# Engineering an antibody Fv against a YabP/YqfC family protein

The target is a clostridial sporulation protein of the YabP/YqfC family. The site considered here is a surface of β-strands and adjoining loops, with a mixture of hydrophobic, polar and charged side chains.

Target sequence: MGEKTDKVRFGLTGGTIRTEILGSRRLILEGCDGIVEYGAEEIGFRCGRQQVWVKGKNLQLVRVEEDSAVLTGKIEEVAYR

Starting Fv: VH: QVQLVQSGAEVKKPGSSVKVSCKASGGTFDVPGVNWVRQAPGQGLEWMGGIAPIIDIANYAQKFQGRVTITADKSTSTAYMELSSLRSEDTAVYYCARPDPDEEGSGGVMAVWGQGTTVTVSS VL: QSVLTQPPSASGTPGQRVTISCSGSSSNIGDTYVNWYQQLPGTAPKLLIYDDDERPSGVPDRFSGSKSGTSASLAISGLQSEDEADYYCAARESSSLNLVFGGGIKLTVL

Predicted complex (target, then binder):
């Protein structure tokens, strides 16, 4: 399981959540402002009032920009909470 | 150019600790993470652990759990590896390595390597 | 004992094609990407192939990578004397943040 971290914040302005999955190996997430949990099998993102949770294998965050994050790995499940 | 510059060689006594620094320049430091890899004389590469600076989470190979501490200081773009309770078999070259922050690729790619830090543990 | 298995040595002659193997399991090579590193004597390792089969800028196209199931291969065509080096495969574990290396293979160019 991942490690919880409620101190990680992006300096982002909230907006519409947009999730793009490219060939089940790459996920681009827009509209999020932080990370709740980070691990190889699960990454949780804070997106204003909602959270987006990604489950899979070999997950790793590879880029963070304004209001977007990019992760790679074998993506098995994406859930809005 | 992305570069990693490590601290200088160390000679240590058994039972002591060593802390090696790895300063990054020429790119972002927050993501992707920094890995530490060592190589004893005449031996292969051995992953020790790594850290993702943006989330300040370190992970370690089981062999080193309890003896190694990996940290990062985002304000100076510097990662550190501290190995305690040194033994003669810890004599090795210690490398830091990371993905190129300006290139595409999955996590775990070690595109940029520091020059290495020789640690000698003499009894 | 390395988690990823490589033969300890290989050899070839100039101009030959050689293939260097790396065996793992479903919990590393099977579910993650394989990277290859070249190490010349007295130097830091250099990334040669990433994400199974991609070449970084500056690496000649005679180096190629492939993966089948839980095994990966590095092929070197048109073998040259400067290719004499140690070669390491590496992969991530599928369920942790950890990396693993192969034991390395010494390639001799005869």
């Amino acid at each position: 399981m991942g490690e919880k971290t409620d101190k990680v914040r992006f300096g982002l302005t909230g907006g519409t959540i947009r999730t793009e999955i490219l060939g089940s190996r790459r996920l681009i997430l827009e509209g999020c402002d932080g990370i709740v949990e980070y691990g190889a099998e699960e990454i949780g993102f804070r997106c204003g009032r909602q959270q987006v949770w990604v489950k899979g294998k070999n997950l790793q965050l590879v880029r963070v920009e304004e209001d977007s994050a990019v992760l790679t790995g074998k993506i098995e499940e994406v859930a809005y909470r | 150019q992305v570069q990693l510059v490590q601290s200088g060689a160390e000679v240590k006594k058994p039972g002591s600790s060593v802390k090696v620094s790895c300063k990054a320049s020429g790119g972002t430091f927050d993501v992707p993470g920094v890995n530490w890899v060592r190589q004893a004389p005449g031996q292969g590469l051995e992953w020790m652990g790594g850290i993702a600076p943006i989330i300040d989470i370190a992970n370690y190979a089981q062999k080193f759990q309890g003896r190694v501490t990996i940290t990062a200081d985002k304000s100076t773009s510097t990662a550190y590896m501290e190995l305690s309770s040194l033994r003669s078999e810890d004599t090795a070259v210690y490398y830091c390595a990371r993905p190129d922050p300006d290139e595409e690729g999955s996590g775990g790619v070690m595109a940029v390597w520091g020059q290495g830090t020789t640690v000698t543990v003499s009894s | 004992q390395s988690v990823l298995t490589q033969p300890p040595s290989a050899s070839g002659t100039p101009g030959q094609r050689v293939t260097i193997s790396c065996s793992g399991s479903s919990s590393n090579i099977g579910d993650t990407y394989v990277n290859w590193y070249q190490q010349l004597p007295g130097t830091a390792p250099k990334l040669l192939i990433y994400d199974d089969d991609e070449r970084p800028s500056g690496v000649p196209d005679r180096f190629s990578g492939s993966k089948s199931g839980t095994s990966a291969s590095l092929a070197i065509s048109g073998l040259q004397s400067e290719d004499e080096a140690d070669y390491y495969c590496a992969a991530r574990e599928s369920s942790s943040l950890n990396l693993v290396f192969g034991g390395g293979i010494k390639l001799t160019v005869l």

Binder residues carry the prefix VH or VL, and residues without a prefix belong to the target. Numbering is sequential along each chain. Every structure and outcome below is a computational prediction, not an experimental measurement.

In the starting model, VH V31 lies against L61, V62 and R63, while CDR-H2 meets E3, V8, Y38 and V64. CDR-H3 and CDR-L3 form hydrogen bonds in the stretch from N58 to Q60, and CDR-L1 reaches R25, N58 and K74. Each design is made from, and compared with, the baseline, meaning the best design so far.

## Design 1: VH I54M and VL D31L

Combining VH I54M in CDR-H2 with VL D31L in CDR-L1 gives a far poorer predicted binder. In the baseline, VH I54 rests against V64 and VL D31 forms a salt bridge with K74. Leucine cannot keep that charge pair, but the variant cannot be placed reliably on the target, so its contacts are unknown and neither substitution can be singled out. Both are discarded.

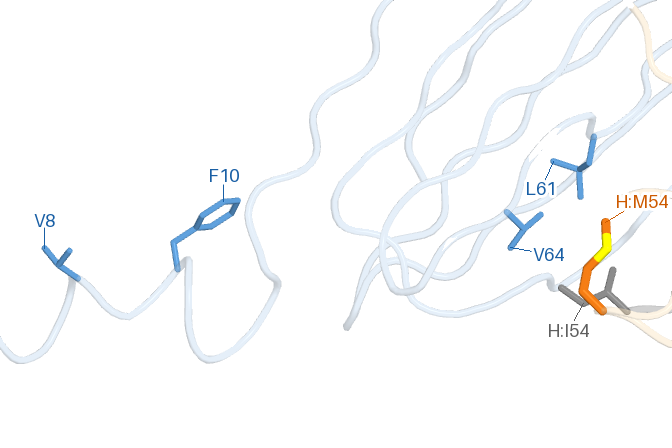
VH I54M beside V8, F10, L61 and V64, with the old side chain in gray, the new one in orange and target residues in blue. The close-ups each come from a single predicted structure, whose polar contacts are dashed; some don't hold up in repeat predictions, and the text doesn't count them.

## Design 2: VH I55V

The CDR-H2 substitution VH I55V is expected to help. Isoleucine contacts V8 and Y38; valine keeps both and adds T5 and I35, although VL Y33 loses its packing against R25. A shorter side chain that remains β-branched may let the loop settle closer to this largely hydrophobic patch. VH I55V enters the baseline.

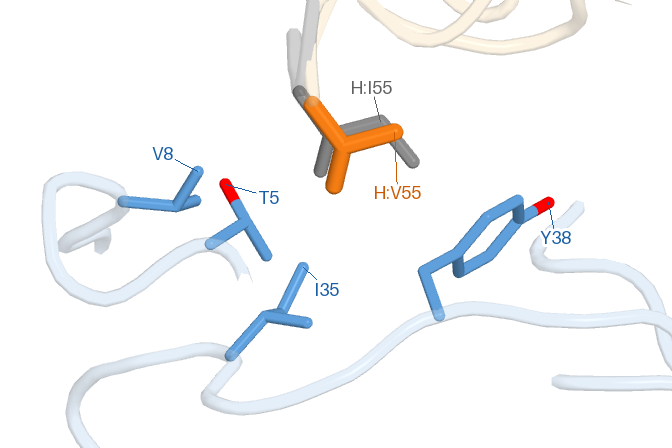
VH I55V with T5, V8, I35 and Y38.

## Design 3: VH G107L

With VH G107L in CDR-H3, the Fv underperforms badly in silico. The glycine backbone hydrogen-bonds to T72, whereas leucine lies against N58 and Q60 instead. The hydrogen bonds from VL R92 to Q60 and from VL S95 to E41 disappear, as does the contact of VH V55 with T5. The added bulk probably disturbs the fit beyond its own loop, and glycine stays.

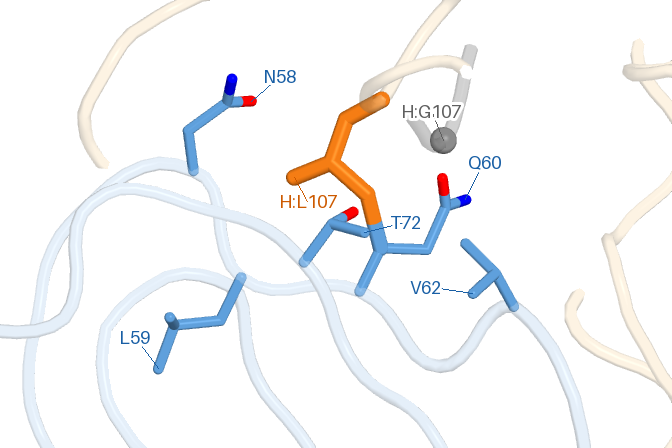
VH G107L with N58, L59, Q60, V62 and T72.

## Design 4: VH D56G and VH S106Y

The pairing of VH D56G in CDR-H2 and VH S106Y in CDR-H3 is inferior by the score. VH position 56 has no persistent target contact in either form. VH S106 only grazes V62 and T72, while tyrosine packs against R25 and T72, and VH E104 gains a salt bridge to R26. However, VL D31 loses its salt bridge to K74 and VH V55 leaves T5. These losses may outweigh the gains, but the substitutions' separate effects are unknown. Neither is kept.

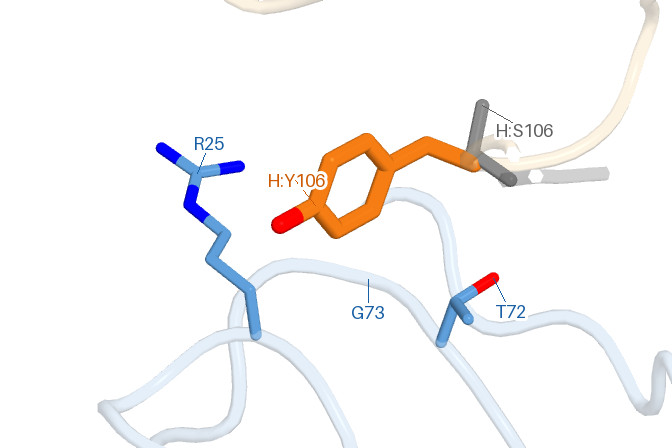
VH S106Y with R25, T72 and G73.

## Design 5: VH V55L

VH V55L makes the Fv less likely to bind, by the model. Leucine retains V8 and Y38 but gives up T5 and I35, while VL Y33 returns to R25. This is the pattern seen with the original isoleucine, suggesting that the patch suits valine's smaller size. Valine remains.

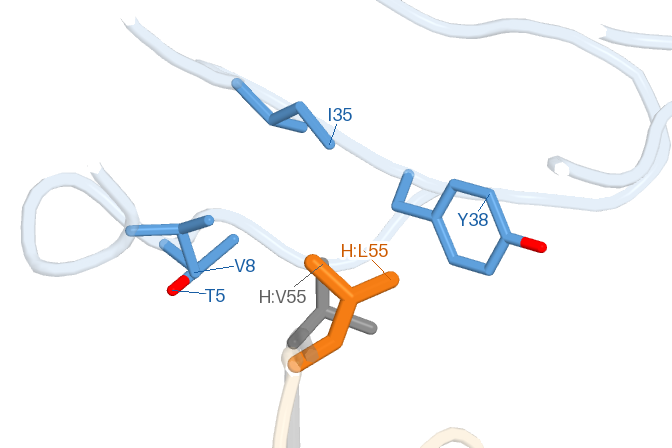
VH V55L with T5, V8, I35 and Y38.

## Design 6: VH G33V

In CDR-H1, VH G33V is expected to hurt. Glycine has no lasting contact with the target, and valine merely brushes Q60. The VH G107 backbone gains a hydrogen bond to Q60, but VH V31 loses its packing against V62, R63 and V64. A residue can apparently matter by allowing its neighbors to reach the target. The substitution is dropped.

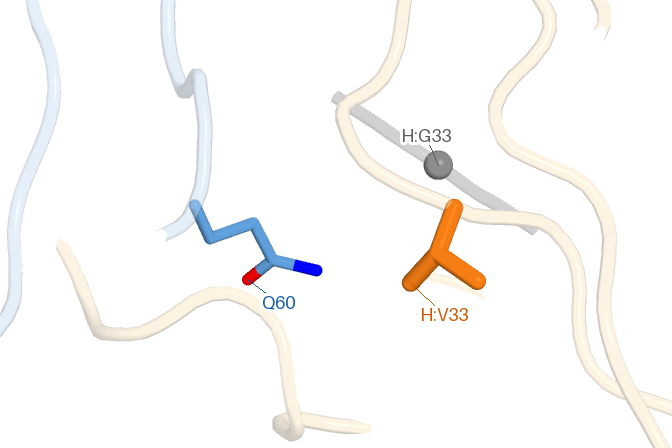
VH G33V with Q60.

## Design 7: VH G107N

VH G107N yields a poorer predicted binder. Asparagine hydrogen-bonds to the N58 backbone, but glycine's bond to T72 is lost, along with that between VL S95 and E41. The new polar contact does not seem to repay the rearrangement, and the baseline stands.

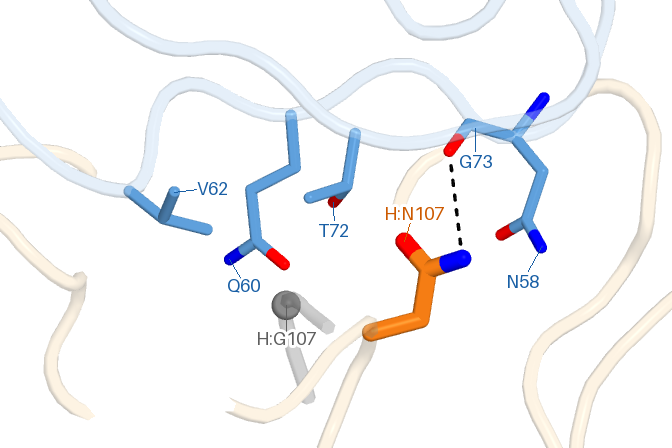
VH G107N with N58, Q60, V62, T72 and G73.

## Design 8: VH G108Y and VL S94D

Together, VH G108Y in CDR-H3 and VL S94D in CDR-L3 underperform in silico. Tyrosine exchanges glycine's backbone hydrogen bond to Q60 for packing along N58, L59 and Q60 and a bond to the L59 backbone. VL S94 has a backbone-to-backbone hydrogen bond with N58; aspartate loses it and sits near the similarly negative E41.

Among other shifts, VH G105 gains a backbone bond to T72, while VH I57 leaves Y38 and the salt bridge from VL D31 to K74 breaks. Charge repulsion is a plausible cost, although this design cannot separate the two substitutions. The pair is not adopted.

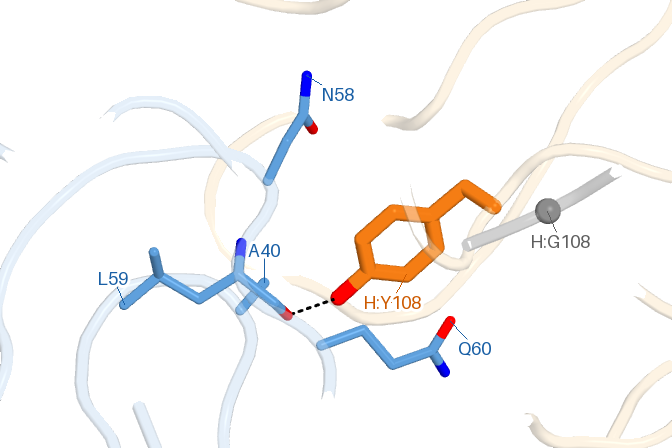
VH G108Y with A40, N58, L59 and Q60.

## Design 9: VH G107A

VH G107A is inferior to the baseline by the score. Alanine contacts Q60 and VL Y33 regains its packing against R25, but the backbone bond to T72 is again absent. Even a methyl group carries a cost, suggesting that the loop needs glycine's small size or conformational freedom. Glycine is retained.

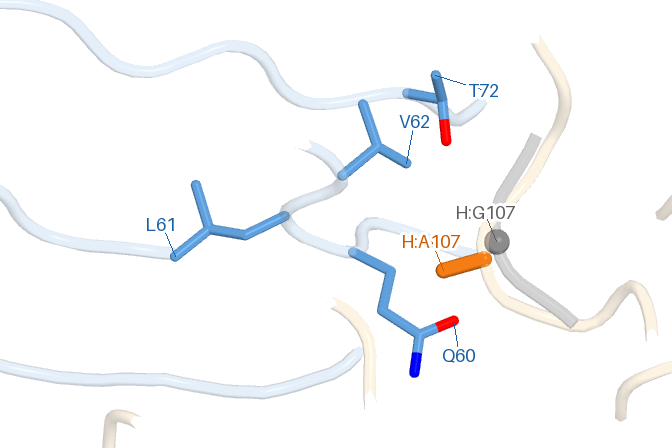
VH G107A with Q60, L61, V62 and T72.

## Design 10: VH D56N and VH G107S

An Fv carrying VH D56N and VH G107S is far less likely to bind, by the model. VH position 56 still makes no stable contact. Serine, like alanine, trades the T72 bond for contact with Q60. VH V31 gains L61 and VL Y33 gains R25, but CDR-H2 loses contacts with E3 and T5, and VL S94 loses its backbone bond to N58. The result fits a preference for glycine at VH position 107, though VH D56N may contribute. Both are discarded.

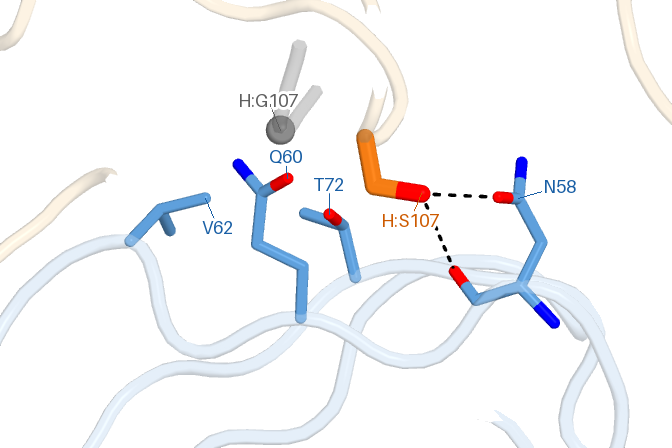
VH G107S with N58, Q60, V62 and T72.

## Design 11: VH A52V and VH G108Y

Combining VH A52V in CDR-H2 with VH G108Y gives a better predicted binder. Valine packs against Y38, which alanine scarcely reaches. Tyrosine lies along N58 and Q60 and hydrogen-bonds to N58, its ring and polar group being well suited to these amide side chains. The backbone bond to Q60 now comes from VH G107, and VL R92 gains bonds to the backbone of N58 and L59.

Both substitutions enter the baseline, and neither can take sole credit. The contrast with Design 8 shows that the same tyrosine can fare differently with different partners.

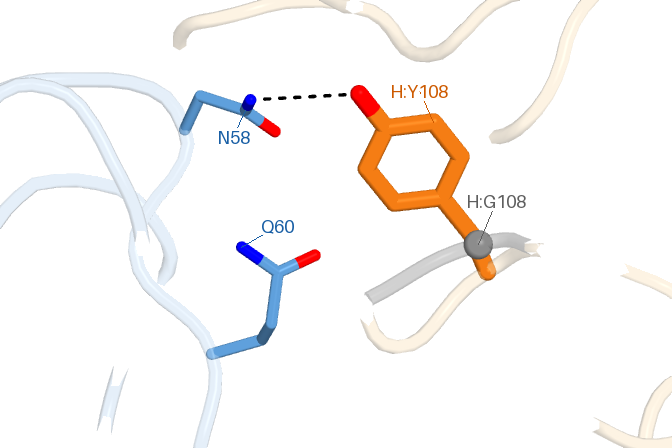
VH G108Y with N58 and Q60.

## Design 12: VH Y108S and VL S96W

VH Y108S with VL S96W in CDR-L3 is expected to hurt. Serine at VH position 108 makes a backbone bond to Q60 but lacks tyrosine's packing and its bond to N58. VL position 96 only skims A40 with either side chain. Elsewhere, VH P32 meets V62 and VL R92 packs against Q60, while VL L97 leaves G39. Removal of the ring is a likely, though unisolated, cause. The baseline is unchanged.

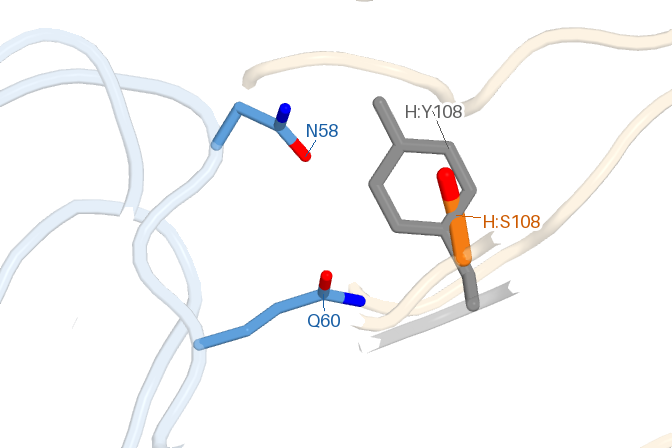
VH Y108S with N58 and Q60.

## Design 13: VL L97S

VL L97S in CDR-L3 is about level with the baseline by the score. Leucine covers G39 and A40, whereas serine keeps only a glancing contact with A40. This packing therefore appears to contribute little. With no advantage to the change, leucine stays.

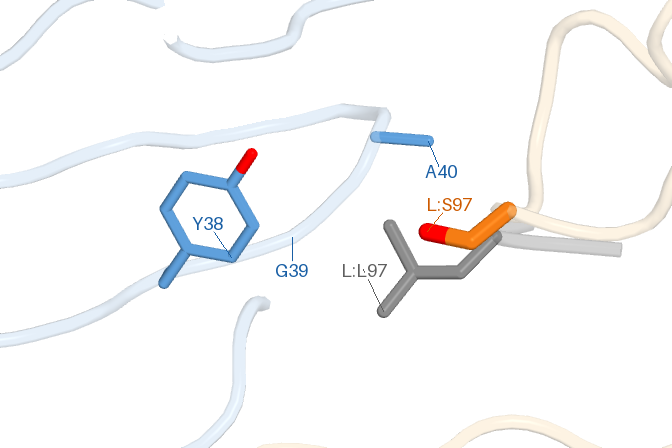
VL L97S with Y38, G39 and A40.

## Design 14: VH V52W

VH V52W underperforms by a wide margin in silico. Tryptophan keeps Y38 and extends to Q60, but VH I54 loses I35, VL T32 loses N58, and VH Y108 switches its hydrogen bond from N58 to the L59 backbone. New contacts, including a salt bridge from VL D31 to K57, do not compensate. The indole is probably too large for a space that valine fits, and valine is kept.

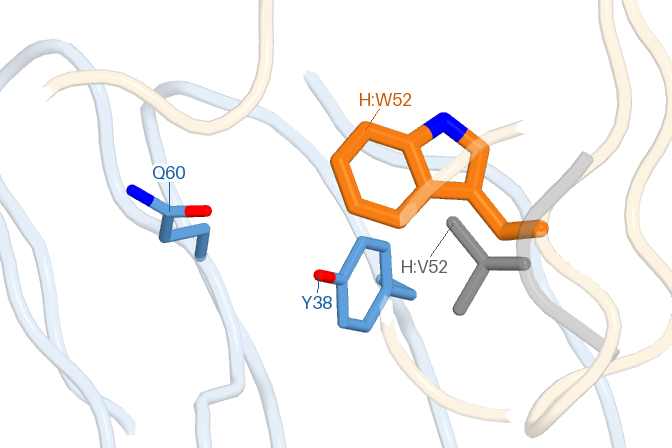
VH V52W with Y38 and Q60.

## Design 15: VL D31K and VL S95R

VL D31K in CDR-L1 and VL S95R in CDR-L3 together make a much poorer predicted binder. In this baseline, VL D31 lightly touches R25, K57, N58 and K74; lysine grazes only N58. Arginine replaces serine's hydrogen bond to E41 with a salt bridge and preserves the packing there, but neighboring VL S94 loses contact with K57. Lysine may be repelled by the basic patch, or arginine may crowd its loop. Neither is carried forward.

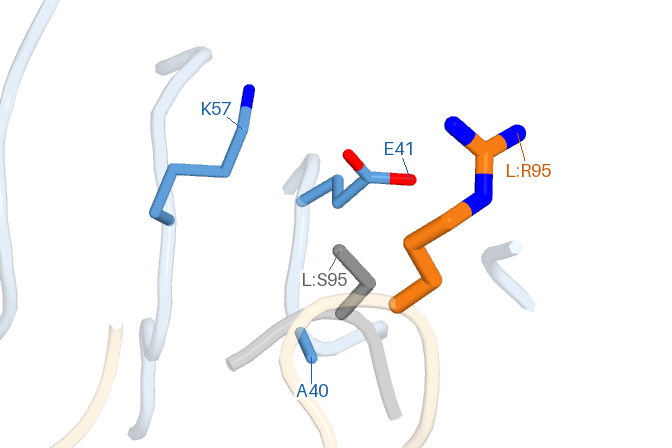
VL S95R with A40, E41 and K57.

## Design 16: VL Y33W

With VL Y33W in CDR-L1, the Fv outperforms the baseline in silico. Tyrosine makes only marginal contact with R25 and N58, whereas tryptophan rests against R25, T72 and G73. Its broader ring plausibly spans the arginine side chain and the surface left open by glycine. The substitution is kept.

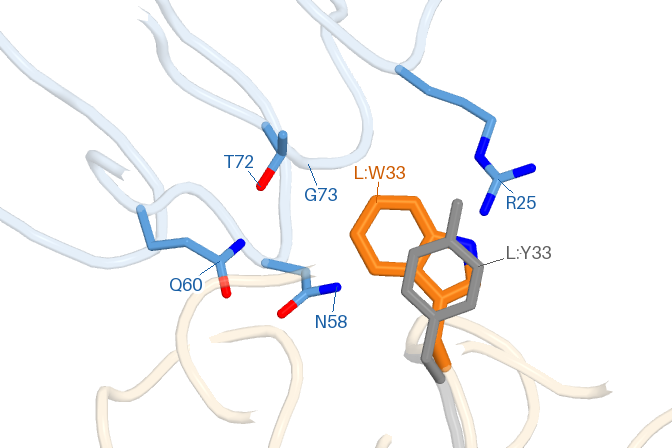
VL Y33W with R25, N58, Q60, T72 and G73.

## The resulting Fv and what the predictions favor

The best design carries VH A52V, VH I55V, VH G108Y and VL Y33W. It is a far better predicted binder than the starting Fv, and its interface is modelled with confidence.

Final Fv: VH: QVQLVQSGAEVKKPGSSVKVSCKASGGTFDVPGVNWVRQAPGQGLEWMGGIVPIVDIANYAQKFQGRVTITADKSTSTAYMELSSLRSEDTAVYYCARPDPDEEGSGYVMAVWGQGTTVTVSS VL: QSVLTQPPSASGTPGQRVTISCSGSSSNIGDTWVNWYQQLPGTAPKLLIYDDDERPSGVPDRFSGSKSGTSASLAISGLQSEDEADYYCAARESSSLNLVFGGGIKLTVL

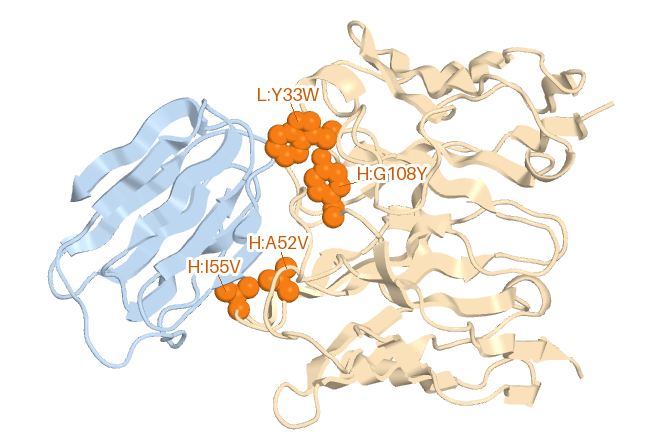
The final complex, with the target in pale blue, the binder in pale orange and side chains that differ from the start as orange spheres.

The predictions favor compact hydrophobic side chains in CDR-H2, facing T5, I35 and Y38. Valine is preferred to isoleucine or leucine at VH position 55, and strongly preferred to tryptophan at VH position 52. VH V31, VH I54 and VH I57 extend this packing, with VH G33 apparently helping to position CDR-H1.

Around N58 and Q60, the favored arrangement combines tyrosine at VH position 108 with hydrogen bonds from VL R92 and from the backbones of VL S94 and VH G107. Near R25, T72 and G73, the predictions favor a broad aromatic ring, tryptophan, at VL position 33. They also support keeping the acidic VL D31, which pairs with K74 in the final model, and the small, polar VL S95 beside E41, although this evidence comes only from paired substitutions. VL position 97 tolerates either leucine or serine.

By the model, the clearest things to avoid are replacing VH G107 and overfilling VH position 52. Negative charge near E41 and positive charge near K57 and K74 are also suspect. Added contacts are not enough on this surface: a larger side chain is expected to help when it fits without displacing the important interactions around it.